# Changing a minibinder against a Flavobacteriaceae endonuclease/exonuclease/phosphatase family protein

Target sequence: MLLIIVFVPYGLFENIRTKKRIWVFNTHFDHVGELARIESTKLIINKINAVNTKNYSIILTGDFNLEDSAESIKLLSAQLHDSKLHALQKHGPEGTFNAFKFDKPVITRIDYIFTSPNVTVNKYAVLSDSDHCRYPSDHLPVYTELDIK

Starting minibinder: DRPARLYVATYDDTPASRRRARRAIEREARARGEDPSDLAYRPVSDRASVYAPGGNLRVLFSVR

In silico complex, binder last:
């Protein structure tokens, strides 16, 4: 029997000013097996549902190492909002990963910010500006501006 | 009531990537008249993970 262990750090956080609360989950899919990624995705969804008994807003972020055609991303998108798809404003390239190929379009998207449906995604961006035409990493940062109910 | 604004960024775990993401967030918060230092979230419950570096959620998470 193969035991798959996925580290998914999470916590409940409270805005200091408004006292509104959010669950934040972070994950990194570094396994190569698609079955393991699907099972890890189901475990994440199950954990979210198990802890969120008060129906607080959910934020799930990470490097999933999967494009949005993968079954795991489709499962997540059925439960949560892919911030790229739900944002009121979008900026930057289509993808988040360029493997340090600075002269090529960035089209591979493997970094995601998911939200529960009750979160408004005002802005989604991939930060593609380079310092002197160089990226500091082989991934571009994804950022979002969110409103929490 | 005013919304609870949250800025979330992914970044590689390098100082340069973190700085770029932070500056983008700070620029947006200032354009809206908010002080980014006032947008902090604090951990609440005994179910909270300590995996969020720095104790407070600063809206920056490493993905690699």
């Amino acid at each position: 029997m193969l035991l798959i262990i996925v580290f998914v750090p999470y916590g409940l956080f409270e805005n200091i000013r408004t006292k509104k609360r959010i669950w934040v989950f972070n994950t990194h899919f570094d396994h190569v097996g698609e079955l393991a990624r699907i099972e890890s995705t189901k475990l994440i969804i199950n954990k979210i549902n198990a802890v969120n008994t008060k129906n607080y807003s959910i934020i799930l972020t990470g490097d999933f190492n999967l494009e949005d055609s993968a079954e795991s991303i489709k499962l997540l998108s059925a439960q949560l909002h892919d911030s790229k798809l739900h944002a009121l404003q979008k900026h930057g390239p289509e993808g988040t990963f360029n493997a340090f190929k600075f002269d090529k379009p960035v089209i591979t998207r493997i970094d995601y910010i998911f939200t529960s449906p009750n979160v408004t995604v005002n802005k989604y961006a991939v930060l593609s500006d380079s310092d002197h035409c160089r990226y500091p990493s082989d991934h571009l940062p994804v950022y979002t501006e969110l409103d929490i109910k | 009531d005013r919304p609870a604004r949250l800025y979330v960024a992914t970044y590689d775990d390098t100082p340069a990537s973190r700085r770029r993401a932070r500056r983008a967030i700070e620029r947006e918060a200032r354009a809206r008249g908010e002080d980014p230092s006032d947008l902090a979230y604090r951990p609440v419950s005994d179910r909270a993970s300590v995996y969020a570096p720095g104790g407070n959620l600063r809206v920056l998470f490493s993905v690699r």

All structures and binding outcomes here are computed, not measured.

## 1. Candidate V8P and R47F

Binder V8, in strand 1, pairs its backbone with target T144 and packs against I59 and I113, while loop residue R47 only grazes target Y10. What do proline and phenylalanine do here?

The pair is predicted to be severely damaging, and the starting design remains the parent, the best design so far. No reliable placement of the binder emerges. Proline lacks the backbone NH used in strand pairing, making it the likelier culprit, though neither change is tested alone.

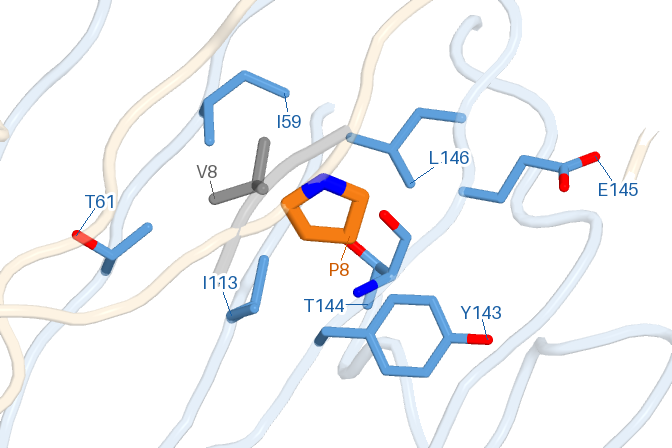
V8P near target I59, I113 and T144, with the old side chain gray, the new one orange and target residues blue. Throughout, dashed lines are the polar contacts of just the one model drawn; the text goes by what most predictions agree on, which may be fewer bonds.

## 2. Candidate S62D

Binder S62, in strand 4, brushes target N26. Does a negative charge matter here?

It is predicted to be tolerated, without displacing the parent. D62 finds no lasting partner, which probably explains the indifference.

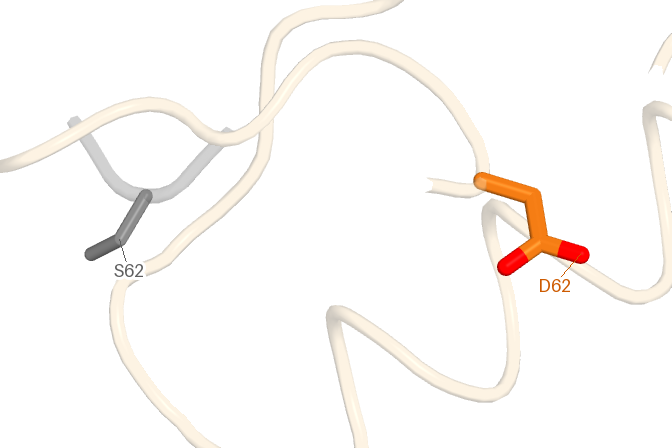
S62D, with no target residue near enough to draw.

## 3. Candidate A21V and A48H

Helix residue A21 hardly reaches target L127 and P141, and A48 in strand 3 skims target Y10 and G11. How do larger side chains fare?

They are computed to be favorable, and this becomes the parent. V21 and binder Y11 now rest on target P141, and H48 on target Y10. Fuller packing may explain the gain, but the credit cannot be divided.

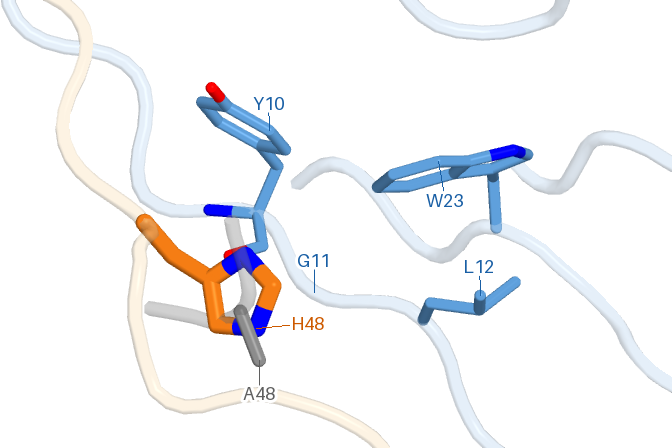
A48H beside target Y10, G11, L12 and W23.

## 4. Candidate S17M and Y41L

Helix residue S17 lies at the fringe of target P136 and S137, while Y41 in strand 2 covers target F13, E14, N15 and I22. What follows from enlarging one and shrinking the other?

Predicted binding hardly moves, so the parent stays. M17 reaches target P141, and L41 retains only F13 and N15. Gain and loss may cancel.

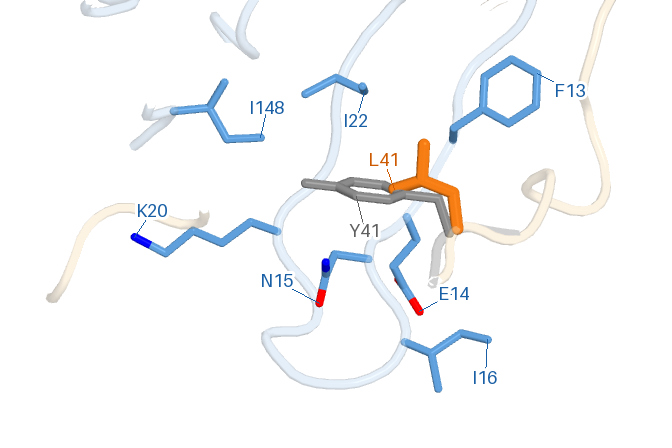
Y41L with target F13, E14, N15 and I22.

## 5. Candidate N56D

The backbone of binder loop residue N56 hydrogen-bonds to target N26. Can aspartate stand in?

By the model, the candidate is about as likely to bind, and the parent is kept. D56 makes no consistent contact, suggesting that bond contributes little.

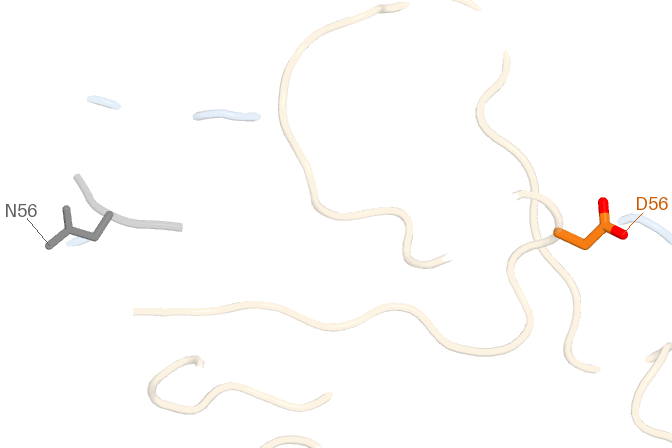
N56D, with no target residue within drawing range.

## 6. Candidate R20A and R42F

Helix residue R20 touches target P136 and hydrogen-bonds to the D129 backbone. R42, in strand 2, forms backbone bonds and a salt bridge with target E14, close to the like-charged K19. What happens without both arginines?

The changes are predicted to stabilize the complex and are carried forward. The binder shifts: F42 packs on target F13, binder V50 gains target V24, and A20 just brushes target L127. Better nonpolar packing in this new arrangement may be responsible, though neither change is isolated.

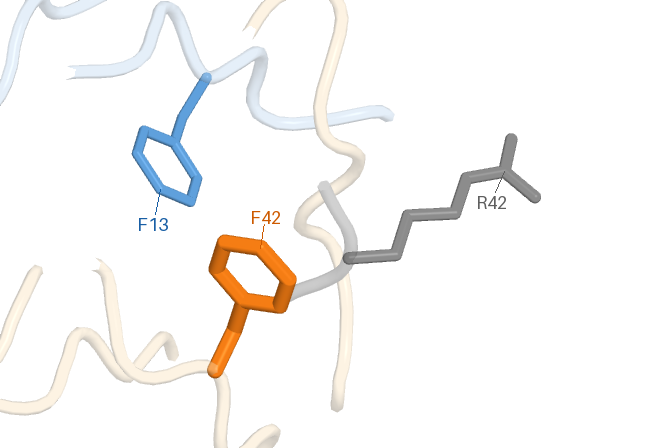
R42F next to target F13.

## 7. Candidate A24F and S45W

Helix residue A24 sits against target L127 and Y143, and S45 in strand 2 touches target P9 and hydrogen-bonds to N26. What do aromatic rings bring?

Their computed effect is neutral, leaving the parent in place. F24 keeps the same partners, while W45 spreads over target P9, Y10, G11 and V24. Binder A9 and V50 lose packing, perhaps offsetting that.

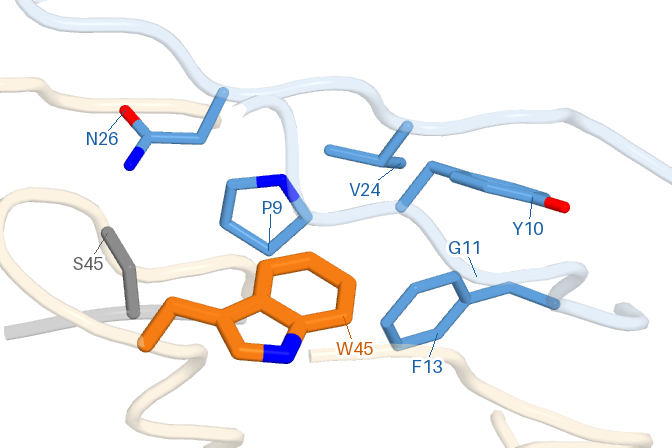
S45W among target P9, Y10, G11, V24 and N26.

## 8. Candidate R58Y

Binder R58, in strand 4, now holds target E14 through backbone pairing and a salt bridge, and packs on I16 near K19. Can tyrosine do the job?

It is predicted to diminish binding sharply and is dropped. Y58 preserves the backbone bond and I16 contact but cannot form the salt bridge, so the positive charge appears important.

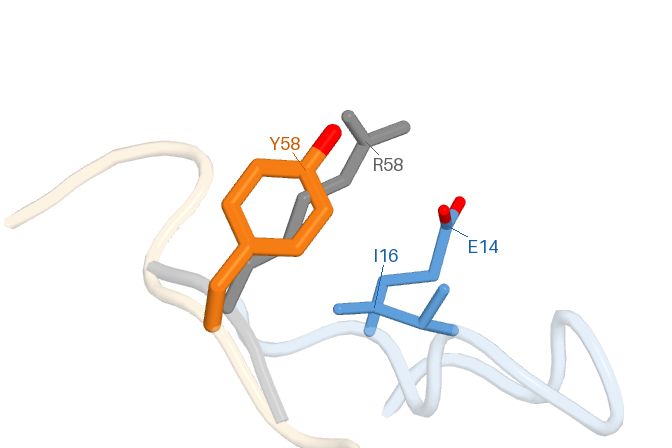
R58Y facing target E14 and I16.

## 9. Candidate A9I

Binder A9, in strand 1, lies against target Y143. What does a bigger nonpolar group do?

It is computed to be highly unfavorable, and the parent stands. I9 still touches Y143, but binder E28 loses its packing there. The branched side chain may crowd the spot where the helix meets this ring.

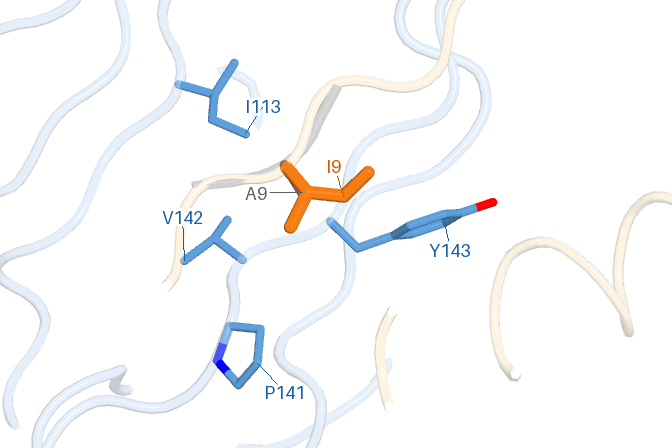
A9I near target I113, P141, V142 and Y143.

## 10. Candidate V8E and I25V

Binder V8 pairs with target T144 amid I59, I113 and L146, while helix residue I25 lightly touches target Y143. How do glutamate and valine compare?

The candidate is far less likely to bind, by the model, and is set aside. E8 pairs with target V142 instead and approaches the negative D111, while V25 loses contact. A charge on this nonpolar patch probably disrupts the strand alignment, although I25V may contribute.

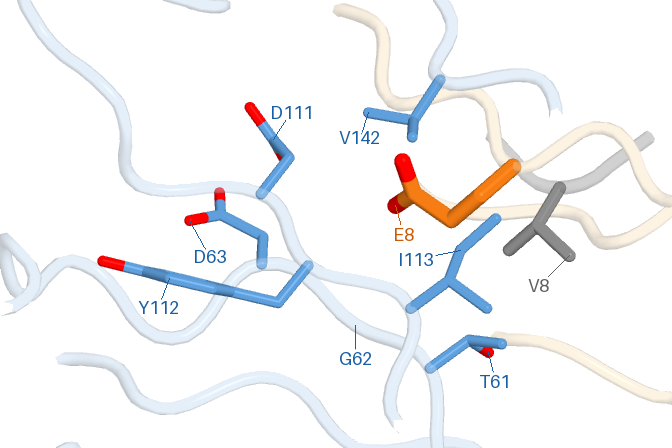
V8E near target D111, I113 and V142.

## 11. Candidate L6K and R64I

In strand 1, L6 pairs with target L146 and packs on I22 and I148. The terminal R64 barely reaches target P9. What if charged and nonpolar character trade places?

This is predicted to destabilize the complex greatly, so the parent is retained. K6 keeps the backbone bond and I148 but loses I22, and I64 stays peripheral. Lysine among nonpolar residues is the more plausible cause.

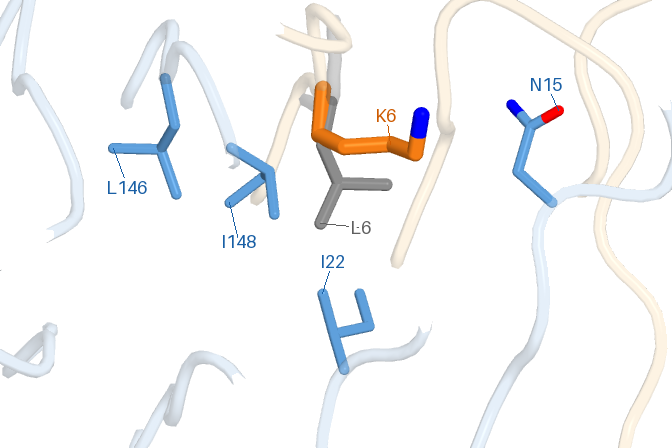
L6K with target N15, I22, L146 and I148.

## 12. Candidate H48A

Binder H48, in strand 3, now packs on and hydrogen-bonds to target N26. What does restoring alanine do?

It is predicted to boost binding substantially, giving a new parent. A48 still touches N26 without the hydrogen bond, while binder P3, Y7 and E28 gain hydrogen bonds to target R17, E145 and Y143, respectively. In the shifted arrangement, a small side chain may let the whole binder seat better.

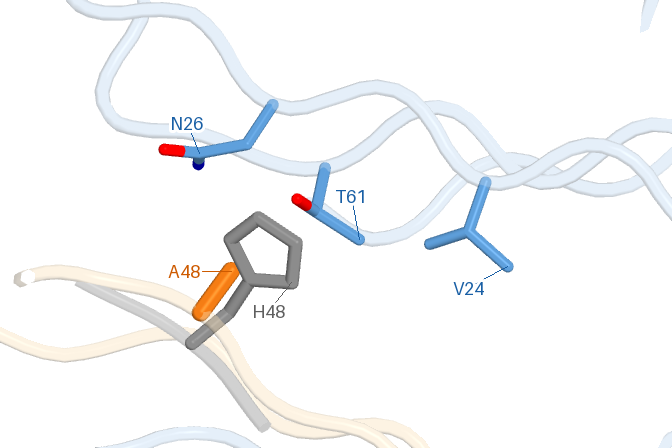
H48A beside target V24, N26 and T61.

## 13. Candidate S45Q and N56Y

Binder S45 touches target P9 and hydrogen-bonds to N26, and N56 bonds to the target R17 backbone. How are longer polar side chains received?

They are predicted to be very damaging and are not kept. Q45 loses N26, and Y56 engages target I16 and R17, while binder P3 and Y7 lose their hydrogen bonds. The binder may be unseated, but the cause is unclear, since W45 gave up the N26 bond in a neutral candidate.

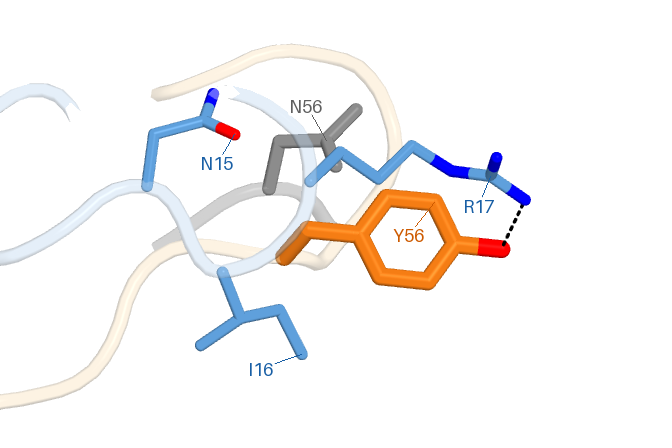
N56Y alongside target N15, I16 and R17.

## 14. Candidate D12A and V63I

Binder loop residue D12 hydrogen-bonds to target S137 near the like-charged D138, and V63 in strand 4 pairs with target Y10. Do these side chains matter?

Both changes together are predicted to be tolerated, and the parent continues. I63 keeps the same contacts. A12 sheds both the bond and the repulsion, which may balance.

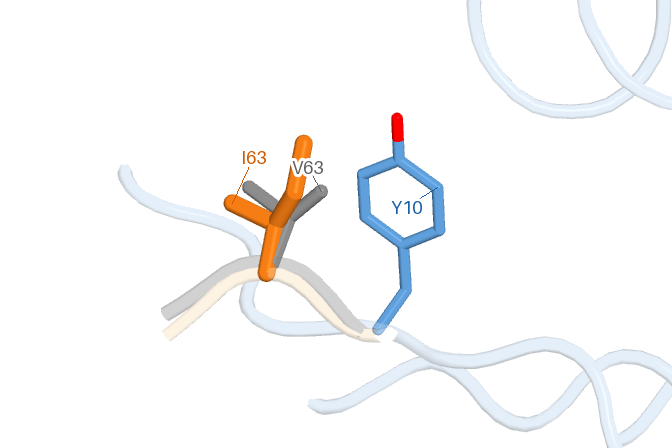
V63I against target Y10.

## 15. Candidate R5L

Binder R5, in strand 1, forms salt bridges with target E145 and D147. Is its charge needed?

Computed binding is essentially unchanged, as is the parent. L5 still packs on E145, so these salt bridges seem dispensable.

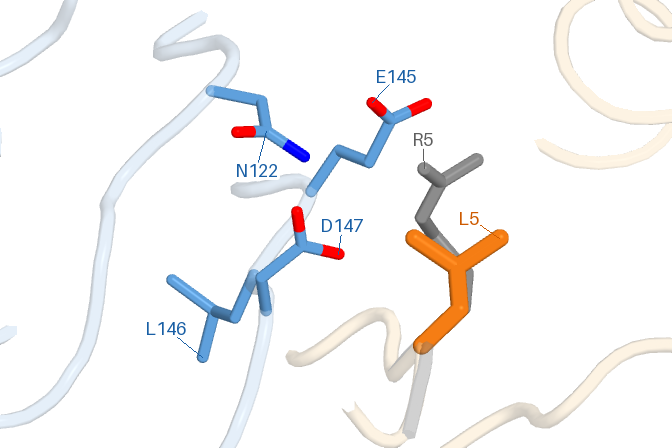
R5L near target E145, L146 and D147.

## 16. Candidate T10V and R32H

In strand 1, T10 pairs with target V142 and touches I113, while helix residue R32 forms a salt bridge with target E145. What do valine and histidine offer?

The model finds no clear difference, and the parent holds. V10 adds contacts with target T61 and G62. H32 hydrogen-bonds to E145 while binder Y7 stops doing so, possibly an even trade overall.

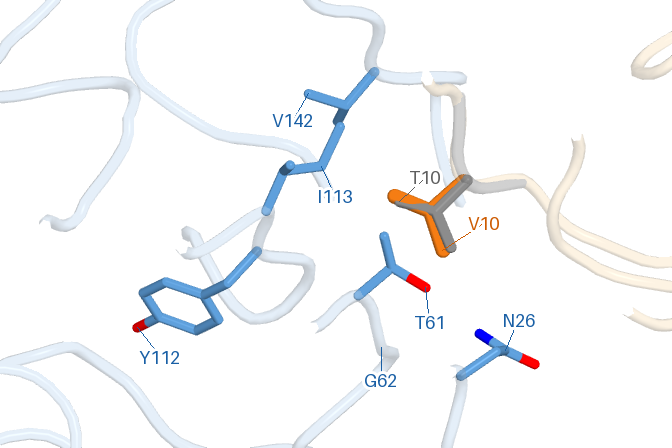
T10V among target T61, G62, I113 and V142.

## 17. Candidate T14Y and A16M

Binder loop residue T14 skirts target P136 and S137, and helix residue A16 rests on P136. What comes of extra bulk?

It is predicted to be neither advantageous nor damaging, and is not adopted. Y14 packs on both residues and M16 on P136, but binder D12 and E28 lose packing, perhaps cancelling any benefit.

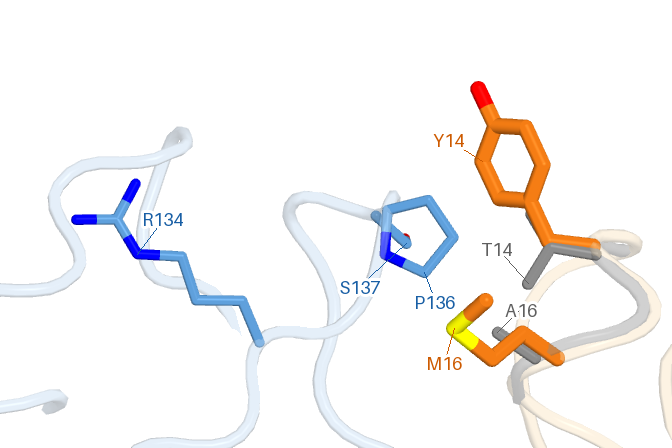
T14Y and A16M by target R134, P136 and S137.

## What this target wants from a binder

The best design is candidate 12, which differs from the start by R20A, A21V and R42F and is predicted to bind far better.

Final sequence: DRPARLYVATYDDTPASRRAVRRAIEREARARGEDPSDLAYFPVSDRASVYAPGGNLRVLFSVR

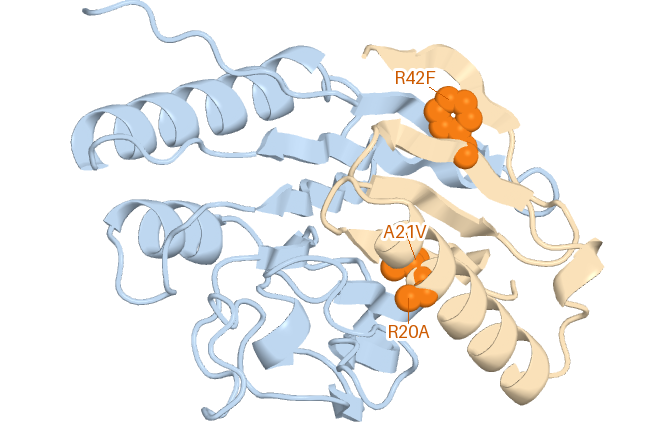
The final complex, with the target pale blue, the binder pale orange and side chains that differ from the start as orange spheres.

The predictions favor a binder that pairs with two target strands: strand 1 along target V142 to I148, and strand 4 along target Y10 to E14. On the first, they favor nonpolar L6 and V8 against target I22, I59 and L146, and a small A9 at Y143. On the second, they favor a positive R58 opposite target E14.

Around these strands, the best design places V21 on target P141 and F42 on target F13, although each arrived with another change. Alanine is favored over histidine at binder position 48, beside target N26. Binder positions 5, 12, 14, 16 and 62 appear permissive.

The predictions argue against proline or charge in the nonpolar part of strand 1, bulk at position 9, loss of the charge at 58, and combining Q45 with Y56. Added contacts alone often leave predicted binding unchanged.